Researcher: The target is addiction module toxin RelE: MLDIVQTPAFVKNYKKLQKKHYDVLKLKTVITHIVNRDEDILKTRYSDHALTGNWRGYRELHIEKNWLLVYIIIDKELTLVLIRTGSHDDIFKRNNHWQLF

The starting antibody Fv, numbered sequentially along each chain, is: VH: EVQLLESGGGLVQPGGSLRLSCAASGFTSSNYLDSWVRQAPGKGLEWVSSINSRRGNTYYADSVKGRFTISRDNSKNTLYLQMNSLRAEDTAVYYCARHEALKLDEEHSMNVWGQGTTVTVSS VL: QAVLTQPASLSASPGASASLTCTLRSGISVGAEIVYWYQQKPGSPPQYLLRYFSDELKQQGSGVPSRFSGSKDASANAGILLISGLQSEDEADYYCMIDPPDDSVFGGGTKLTVL

The two are predicted to dock like this:
Amino acid sequence: MLDIVQTPAFVKNYKKLQKKHYDVLKLKTVITHIVNRDEDILKTRYSDHALTGNWRGYRELHIEKNWLLVYIIIDKELTLVLIRTGSHDDIFKRNNHWQLF
Amino acid sequence: EVQLLESGGGLVQPGGSLRLSCAASGFTSSNYLDSWVRQAPGKGLEWVSSINSRRGNTYYADSVKGRFTISRDNSKNTLYLQMNSLRAEDTAVYYCARHEALKLDEEHSMNVWGQGTTVTVSS
Amino acid sequence: QAVLTQPASLSASPGASASLTCTLRSGISVGAEIVYWYQQKPGSPPQYLLRYFSDELKQQGSGVPSRFSGSKDASANAGILLISGLQSEDEADYYCMIDPPDDSVFGGGTKLTVL
């Protein structure tokens, strides 16, 4: 069982999705697959993969074509950290300041 | 308030065995990583072994694999290191350390070390 | 070569800043690692200072002053411990560590002298 930790940015992203009437049950479903380590489903249905470049160390999957989830698992601490969710542009273009801190 | 206290060190001949203990008190978290870290005289820190509190996954440095076994007794809140086939290069102060799982608030950030117990492997 | 490389010694003046580096060998990217920092004074066990993965994934040790901070230099493939406002009690040995999936590795340590 993984403990789930949400960053302040993720919480802000989640609230934005709710206001835009996204089906947040799809996000909860994907999080359940991550917690259960359903690797085949994550890879084949959600295109789960490791990020590169300035996002190295993070993982990304697609809940929908333009709805992403960025996360990391700290395996030895059994902890899932939810980093970002939203459109590709909202995550990568506006959040490029991750690389500046 | 929180404490780790090592015991079981001593003088032993090469090829001998020792069992180290680390008693933990005052901790409230249920998800943590316990480790043994050693320091030879005049040298730096060397990680030896770790165990996760929840699943009990164990991890070992290559230098000790097959000779050392980490374990926990949750009923006694005690961490152990069974050291077999001891060699002169195992001579060190052995520390236990507890590393609580990440939380993004302030009250769970307890990462503490014991005072150490000395192991000397000598003919 | 060594997985983590730290300079053996560093000197800095009281009130100044010290930037302690922890360079990962080729093949291990600092961007993918949580970098841990520890302080050890003579005759004492190490003390946890902080860990750093990113500005949103970091953790200060209990009681560790905010003048201690972590960062990364991706171009140098290095973790950084910044100590600002140096005080005489900051004179100590400093170790970095990373925690890859199968093991943990310490650097060789840096002796910081405050002159």

Modeller: All structures and outcomes here are computed, and none is confirmed by experiment.

Researcher: The first step puts tyrosine in place of VH Leu33, which rests against target Lys76, and isoleucine in place of VL Phe53, which covers target Gly57, Tyr58 and Ile72. How does that affect recognition?

Modeller: Predicted recognition suffers badly, and the variant cannot be placed reliably on the target. Either mutation could spoil a close fit, but their effects cannot be separated.

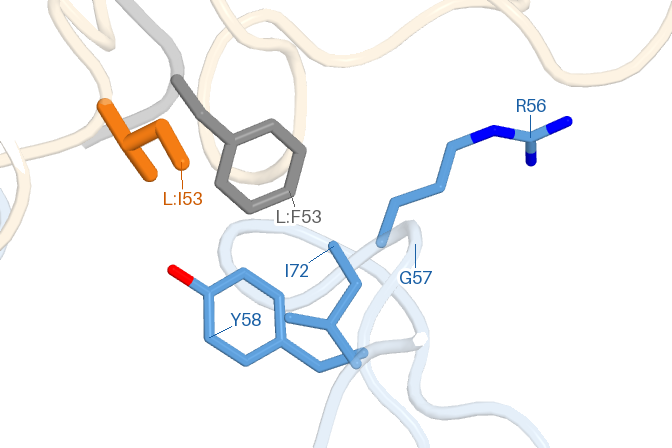
Isoleucine in place of VL Phe53, with the old side chain gray, the new one orange, and target Arg56, Gly57, Tyr58 and Ile72 blue. Here and below, any dashes link polar atoms that lie close in one sampled model; the text goes by what most predictions agree on, which may be fewer bonds.

Researcher: VH His99 only grazes target Glu77. With asparagine in its place, does the variant retain less affinity than the running best?

Modeller: No, it is predicted to retain about the same. Asparagine makes no lasting contact, which suggests that the histidine contributes little.

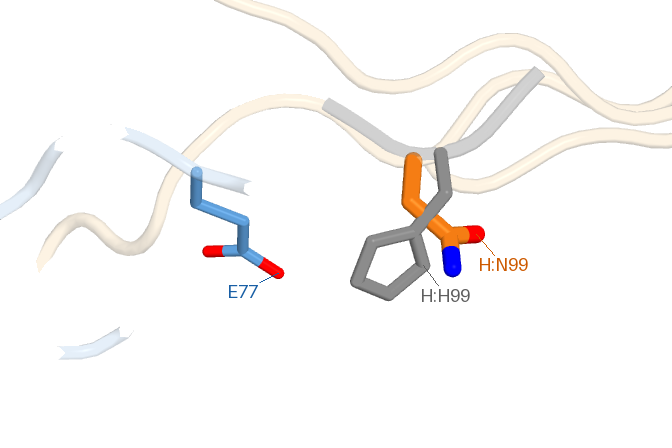
Asparagine in place of VH His99, with target Glu77.

Researcher: VL Ser29 lies against target Arg56. Would glutamine in its place loosen the grip?

Modeller: No, the modelled grip stays much the same. Glutamine meets the same arginine, so its extra length apparently adds nothing.

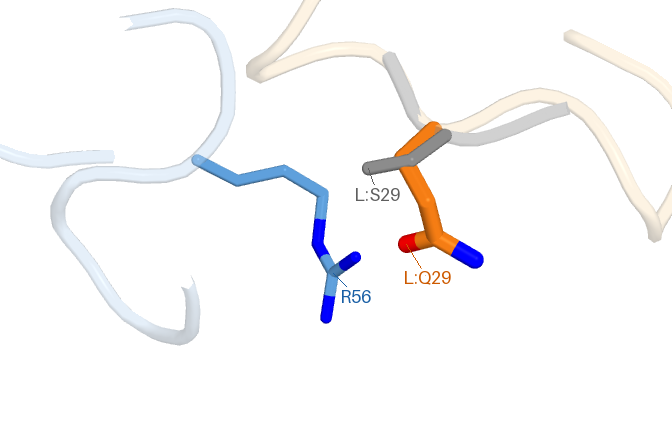
Glutamine in place of VL Ser29, with target Arg56.

Researcher: VH Asn52 hydrogen-bonds to the backbone of target Lys76 and touches target Leu78. Is lysine in its place expected to enhance or reduce affinity?

Modeller: It is expected to reduce it sharply. No dependable binding arrangement emerges, perhaps because a long, charged side chain cannot fit so near the target's backbone.

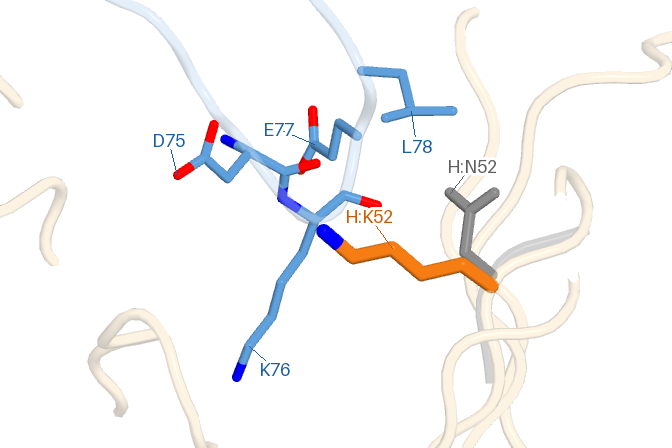
Lysine in place of VH Asn52, overlaid on the earlier design's pose, with target Asp75, Lys76, Glu77 and Leu78.

Researcher: What does threonine in place of that same VH Asn52 do to recognition?

Modeller: Predicted recognition is essentially unchanged. Threonine only brushes target Lys76, and VH Arg54 loses its contact with target Leu78. The asparagine's hydrogen bond therefore seems dispensable here.

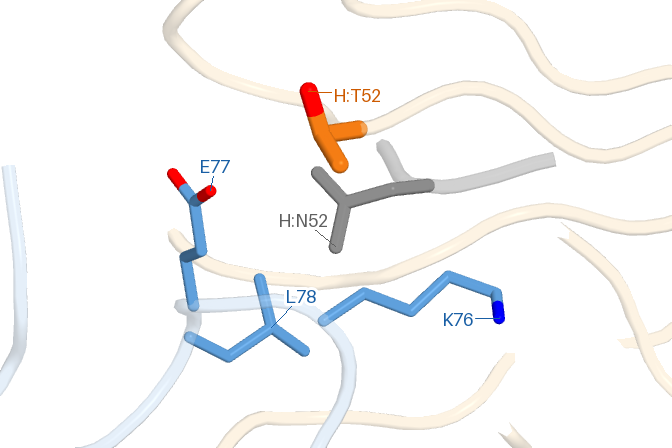
Threonine in place of VH Asn52, with target Lys76, Glu77 and Leu78.

Researcher: And with serine in place of VH Asn52, does the binder retain less affinity?

Modeller: Yes, it is predicted to retain less. Serine just reaches target Leu78, and VH Arg54 again loses that residue. Threonine's extra methyl group may fill space that serine leaves empty, though the contacts do not settle the difference.

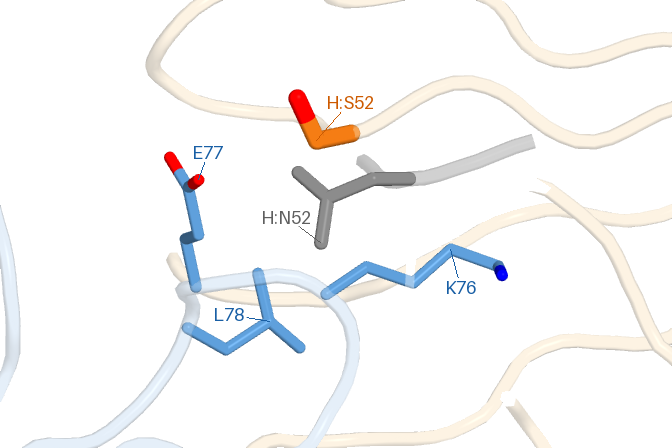
Serine in place of VH Asn52, with target Lys76, Glu77 and Leu78.

Researcher: Would leucine in place of VH His99, the residue grazing target Glu77, cost any grip?

Modeller: No, the modelled grip tightens, and this becomes the running best. Leucine packs against target Glu77, while VH Asn31 gains a hydrogen bond to the backbone of target Leu78. Since asparagine brings no benefit here, a nonpolar side chain probably fills this space better than a polar one.

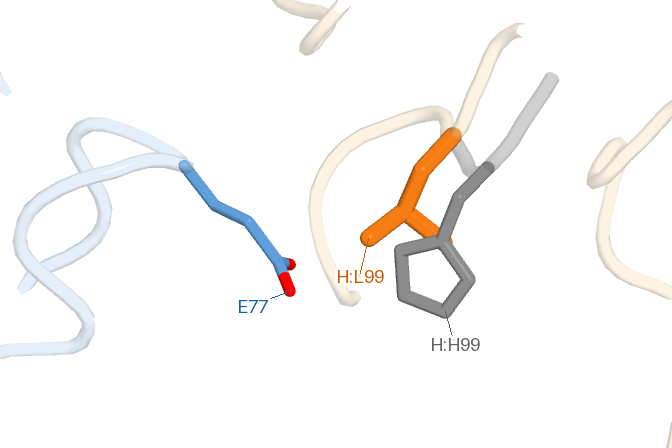
Leucine in place of VH His99, with target Glu77.

Researcher: VH Leu102 touches target Ile74 and hydrogen-bonds through its backbone to target Glu77, while VL Glu56 forms a salt bridge with target Arg84. How does recognition respond to phenylalanine in place of VH Leu102 together with leucine in place of VL Glu56?

Modeller: It looks essentially the same in the prediction, so neither mutation is kept. Phenylalanine preserves the old contacts and adds target Val5 and Val81. The new leucine trades the salt bridge for contact with target Trp55. A gain and a loss may cancel, but this step cannot show that.

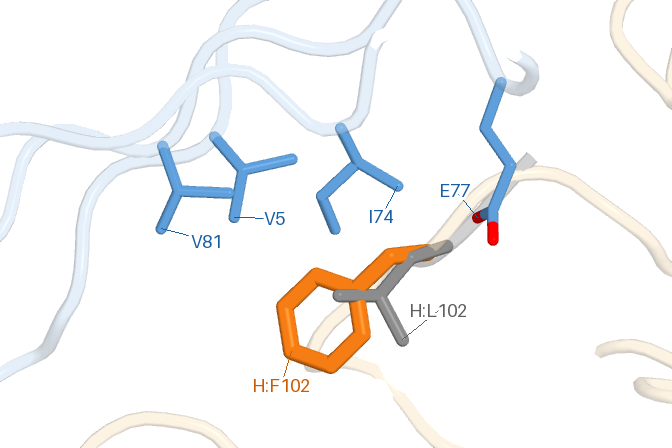
Phenylalanine in place of VH Leu102, with target Val5, Ile74, Glu77 and Val81.

Researcher: The framework residue VL Arg51 forms a salt bridge with target Glu77, and VL Ser54 now only skims target Tyr58. With lysine in place of VL Arg51 and proline in place of VL Ser54, is less affinity retained?

Modeller: Yes, far less is predicted. Lysine scarcely reaches target Glu77, and proline still skims target Tyr58. VH Leu102 also loses target Ile74, and VL Phe53 loses target Gly57. Lysine's shorter reach or proline's constraint on the loop could be responsible.

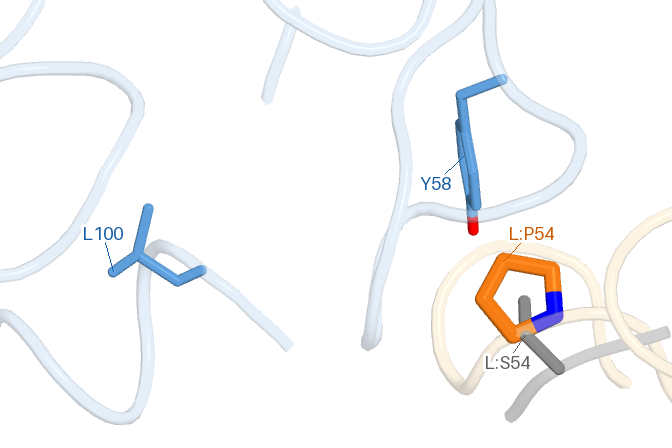
Proline in place of VL Ser54, with target Tyr58 and Leu100.

Researcher: Would tyrosine in place of the salt-bridging VL Arg51, on its own, loosen the grip?

Modeller: Yes, the modelled grip loosens greatly, leaving no convincing placement on the target. Tyrosine has no positive charge to offer target Glu77, and its ring may fit poorly.

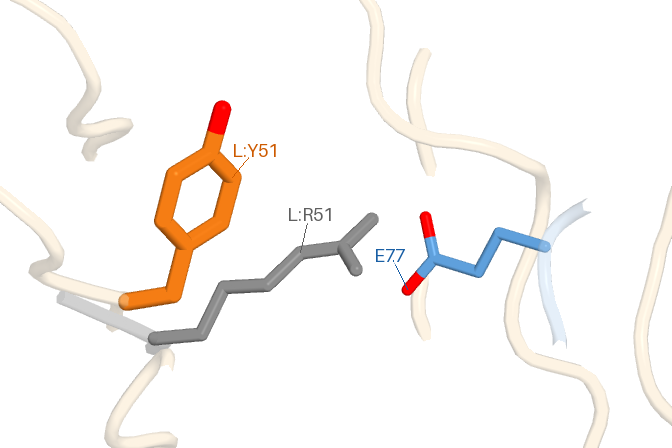
Tyrosine in place of VL Arg51, with target Glu77.

Researcher: VL Ile34 sits against target Ile74, and VL Asp99 lies along target Lys76 in a salt bridge. Is threonine in place of VL Ile34, with serine in place of VL Asp99, expected to be enhancing or reducing?

Modeller: It is expected to be enhancing, and both mutations join the running best. Threonine lightly touches target Ile74 and Asp75, and serine hydrogen-bonds to target Lys76.

The binder also shifts. VH Arg55 leaves target Leu78 for a salt bridge with target Glu77, and VH Ala101 picks up Leu78 as VH Asn52 releases it. VH Asn31 loses its bond to the backbone of target Glu77. The benefit may come from this resettling, and neither mutation can take sole credit.

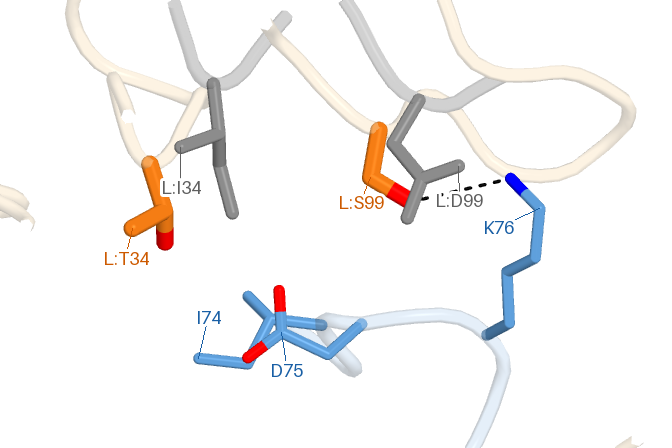
Serine in place of VL Asp99 and threonine in place of VL Ile34, with target Ile74, Asp75 and Lys76.

Researcher: VH Leu33 now nestles against target Lys76 and Leu78. How does aspartate in its place affect recognition?

Modeller: Predicted recognition suffers severely. Aspartate keeps only target Leu78, the binder moves, and VH Asn52 loses its bond to the backbone of target Lys76. An acid near a lysine sounds attractive, but this position probably needs nonpolar packing against the lysine's hydrocarbon stem.

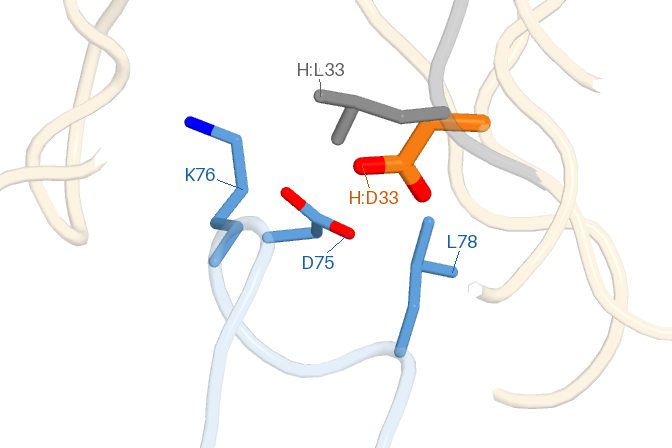
Aspartate in place of VH Leu33, with target Asp75, Lys76 and Leu78.

Researcher: VH Arg55 touches target Arg37 and pairs with target Glu77, while VH Ala101 touches target Leu78. Does glycine in place of VH Arg55, with lysine in place of VH Ala101, leave less affinity?

Modeller: Yes, computed affinity is far lower, and the binder's position becomes uncertain. Glycine cannot form the salt bridge, and lysine may crowd a space suited to alanine. Either could account for the loss.

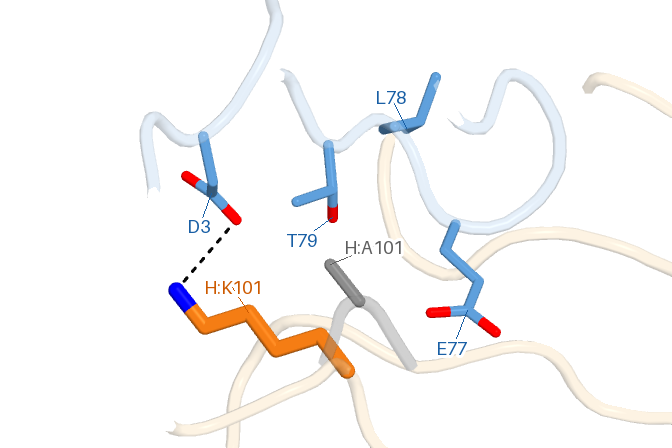
Lysine in place of VH Ala101, with target Asp3, Glu77, Leu78 and Thr79.

Researcher: Would glutamine in place of VH Leu33, against target Lys76 and Leu78, lose grip?

Modeller: Yes, the predicted grip is much looser. Glutamine keeps only target Lys76, and the same VH Asn52 hydrogen bond disappears. As a neutral polar residue also fares poorly, leucine's shape and nonpolar surface seem to matter.

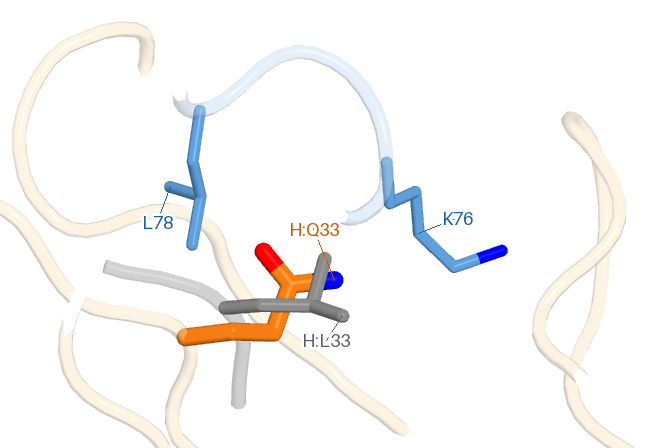
Glutamine in place of VH Leu33, with target Lys76 and Leu78.

Researcher: VH Glu107 has no persistent contact with the target. Should lysine in its place enhance or reduce affinity?

Modeller: It is expected to enhance it, giving a new running best. Lysine has no persistent contact either, so direct contacts do not explain the gain. Longer-range electrostatics or an altered loop shape might.

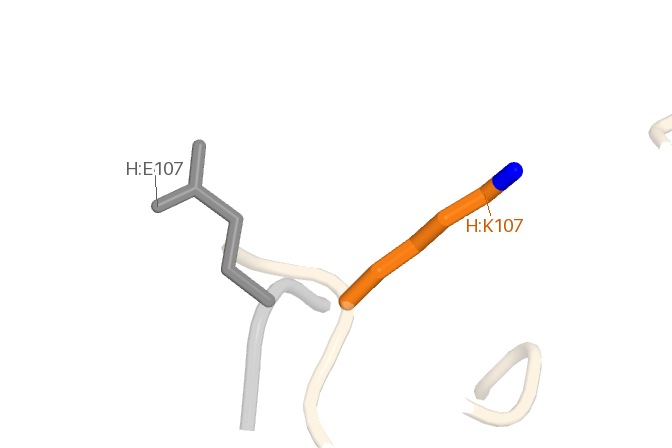
Lysine in place of VH Glu107, with the old binder overlaid on the new pose and no target residue near enough to draw.

Researcher: VL Glu56 now touches target Thr7 as well as bridging to target Arg84. What does leucine in its place do to recognition without an accompanying mutation?

Modeller: Predicted recognition suffers greatly. Leucine contacts target Leu100 instead, VL Phe53 loses target Gly57, and VL Ser54 loses a hydrogen bond to target Tyr58. The salt bridge probably anchors this loop. The earlier tolerance of this leucine may reflect compensation by VH Phe102, or that design's different sequence and pose.

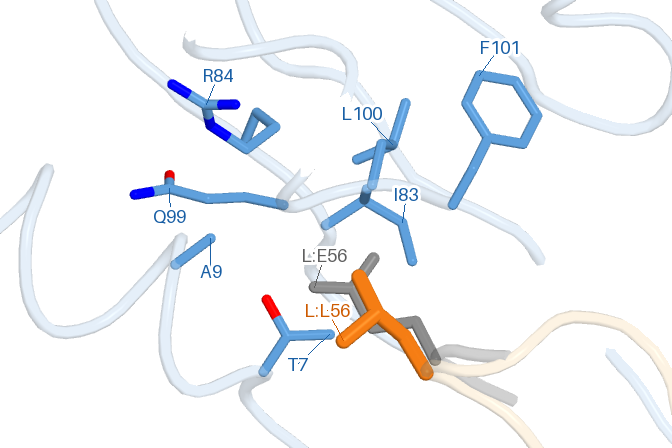
Leucine in place of VL Glu56, with target residues including Thr7, Arg84 and Leu100.

Researcher: Which design is best overall?

Modeller: The one carrying VH Leu99, VH Lys107, VL Thr34 and VL Ser99, which is predicted to bind far better than the start: VH: EVQLLESGGGLVQPGGSLRLSCAASGFTSSNYLDSWVRQAPGKGLEWVSSINSRRGNTYYADSVKGRFTISRDNSKNTLYLQMNSLRAEDTAVYYCARLEALKLDEKHSMNVWGQGTTVTVSS VL: QAVLTQPASLSASPGASASLTCTLRSGISVGAETVYWYQQKPGSPPQYLLRYFSDELKQQGSGVPSRFSGSKDASANAGILLISGLQSEDEADYYCMISPPDDSVFGGGTKLTVL

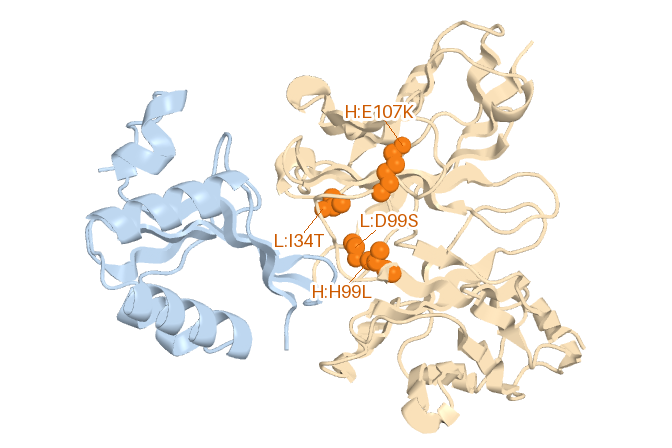
The whole final complex, with the target pale blue, the binder pale orange, and side chains that differ from the start as orange spheres.

Researcher: What does this target want from a binder?

Modeller: The predictions favor a close fit around target Ile74 to Leu78. Leucines at VH 33, 99 and 102 supply nonpolar packing, a compact asparagine or threonine suits VH 52, and VL Ser99 and its neighbours hydrogen-bond to target Lys76. VL Ser99 is favored together with VL Thr34, and lysine is preferred to glutamate at VH 107.

Around this core, the favored design pairs opposite charges: VH Arg54 with target Asp3, VH Arg55 with target Glu77, VL Arg51 now with target Asp75, and VL Glu56 with target Arg84. The aromatic VL Phe53 covers target Gly57, Tyr58 and Ile72.

The predictions argue against polar residues at VH 33, lysine or serine at VH 52, and giving up the salt bridges at VL 51 and VL 56.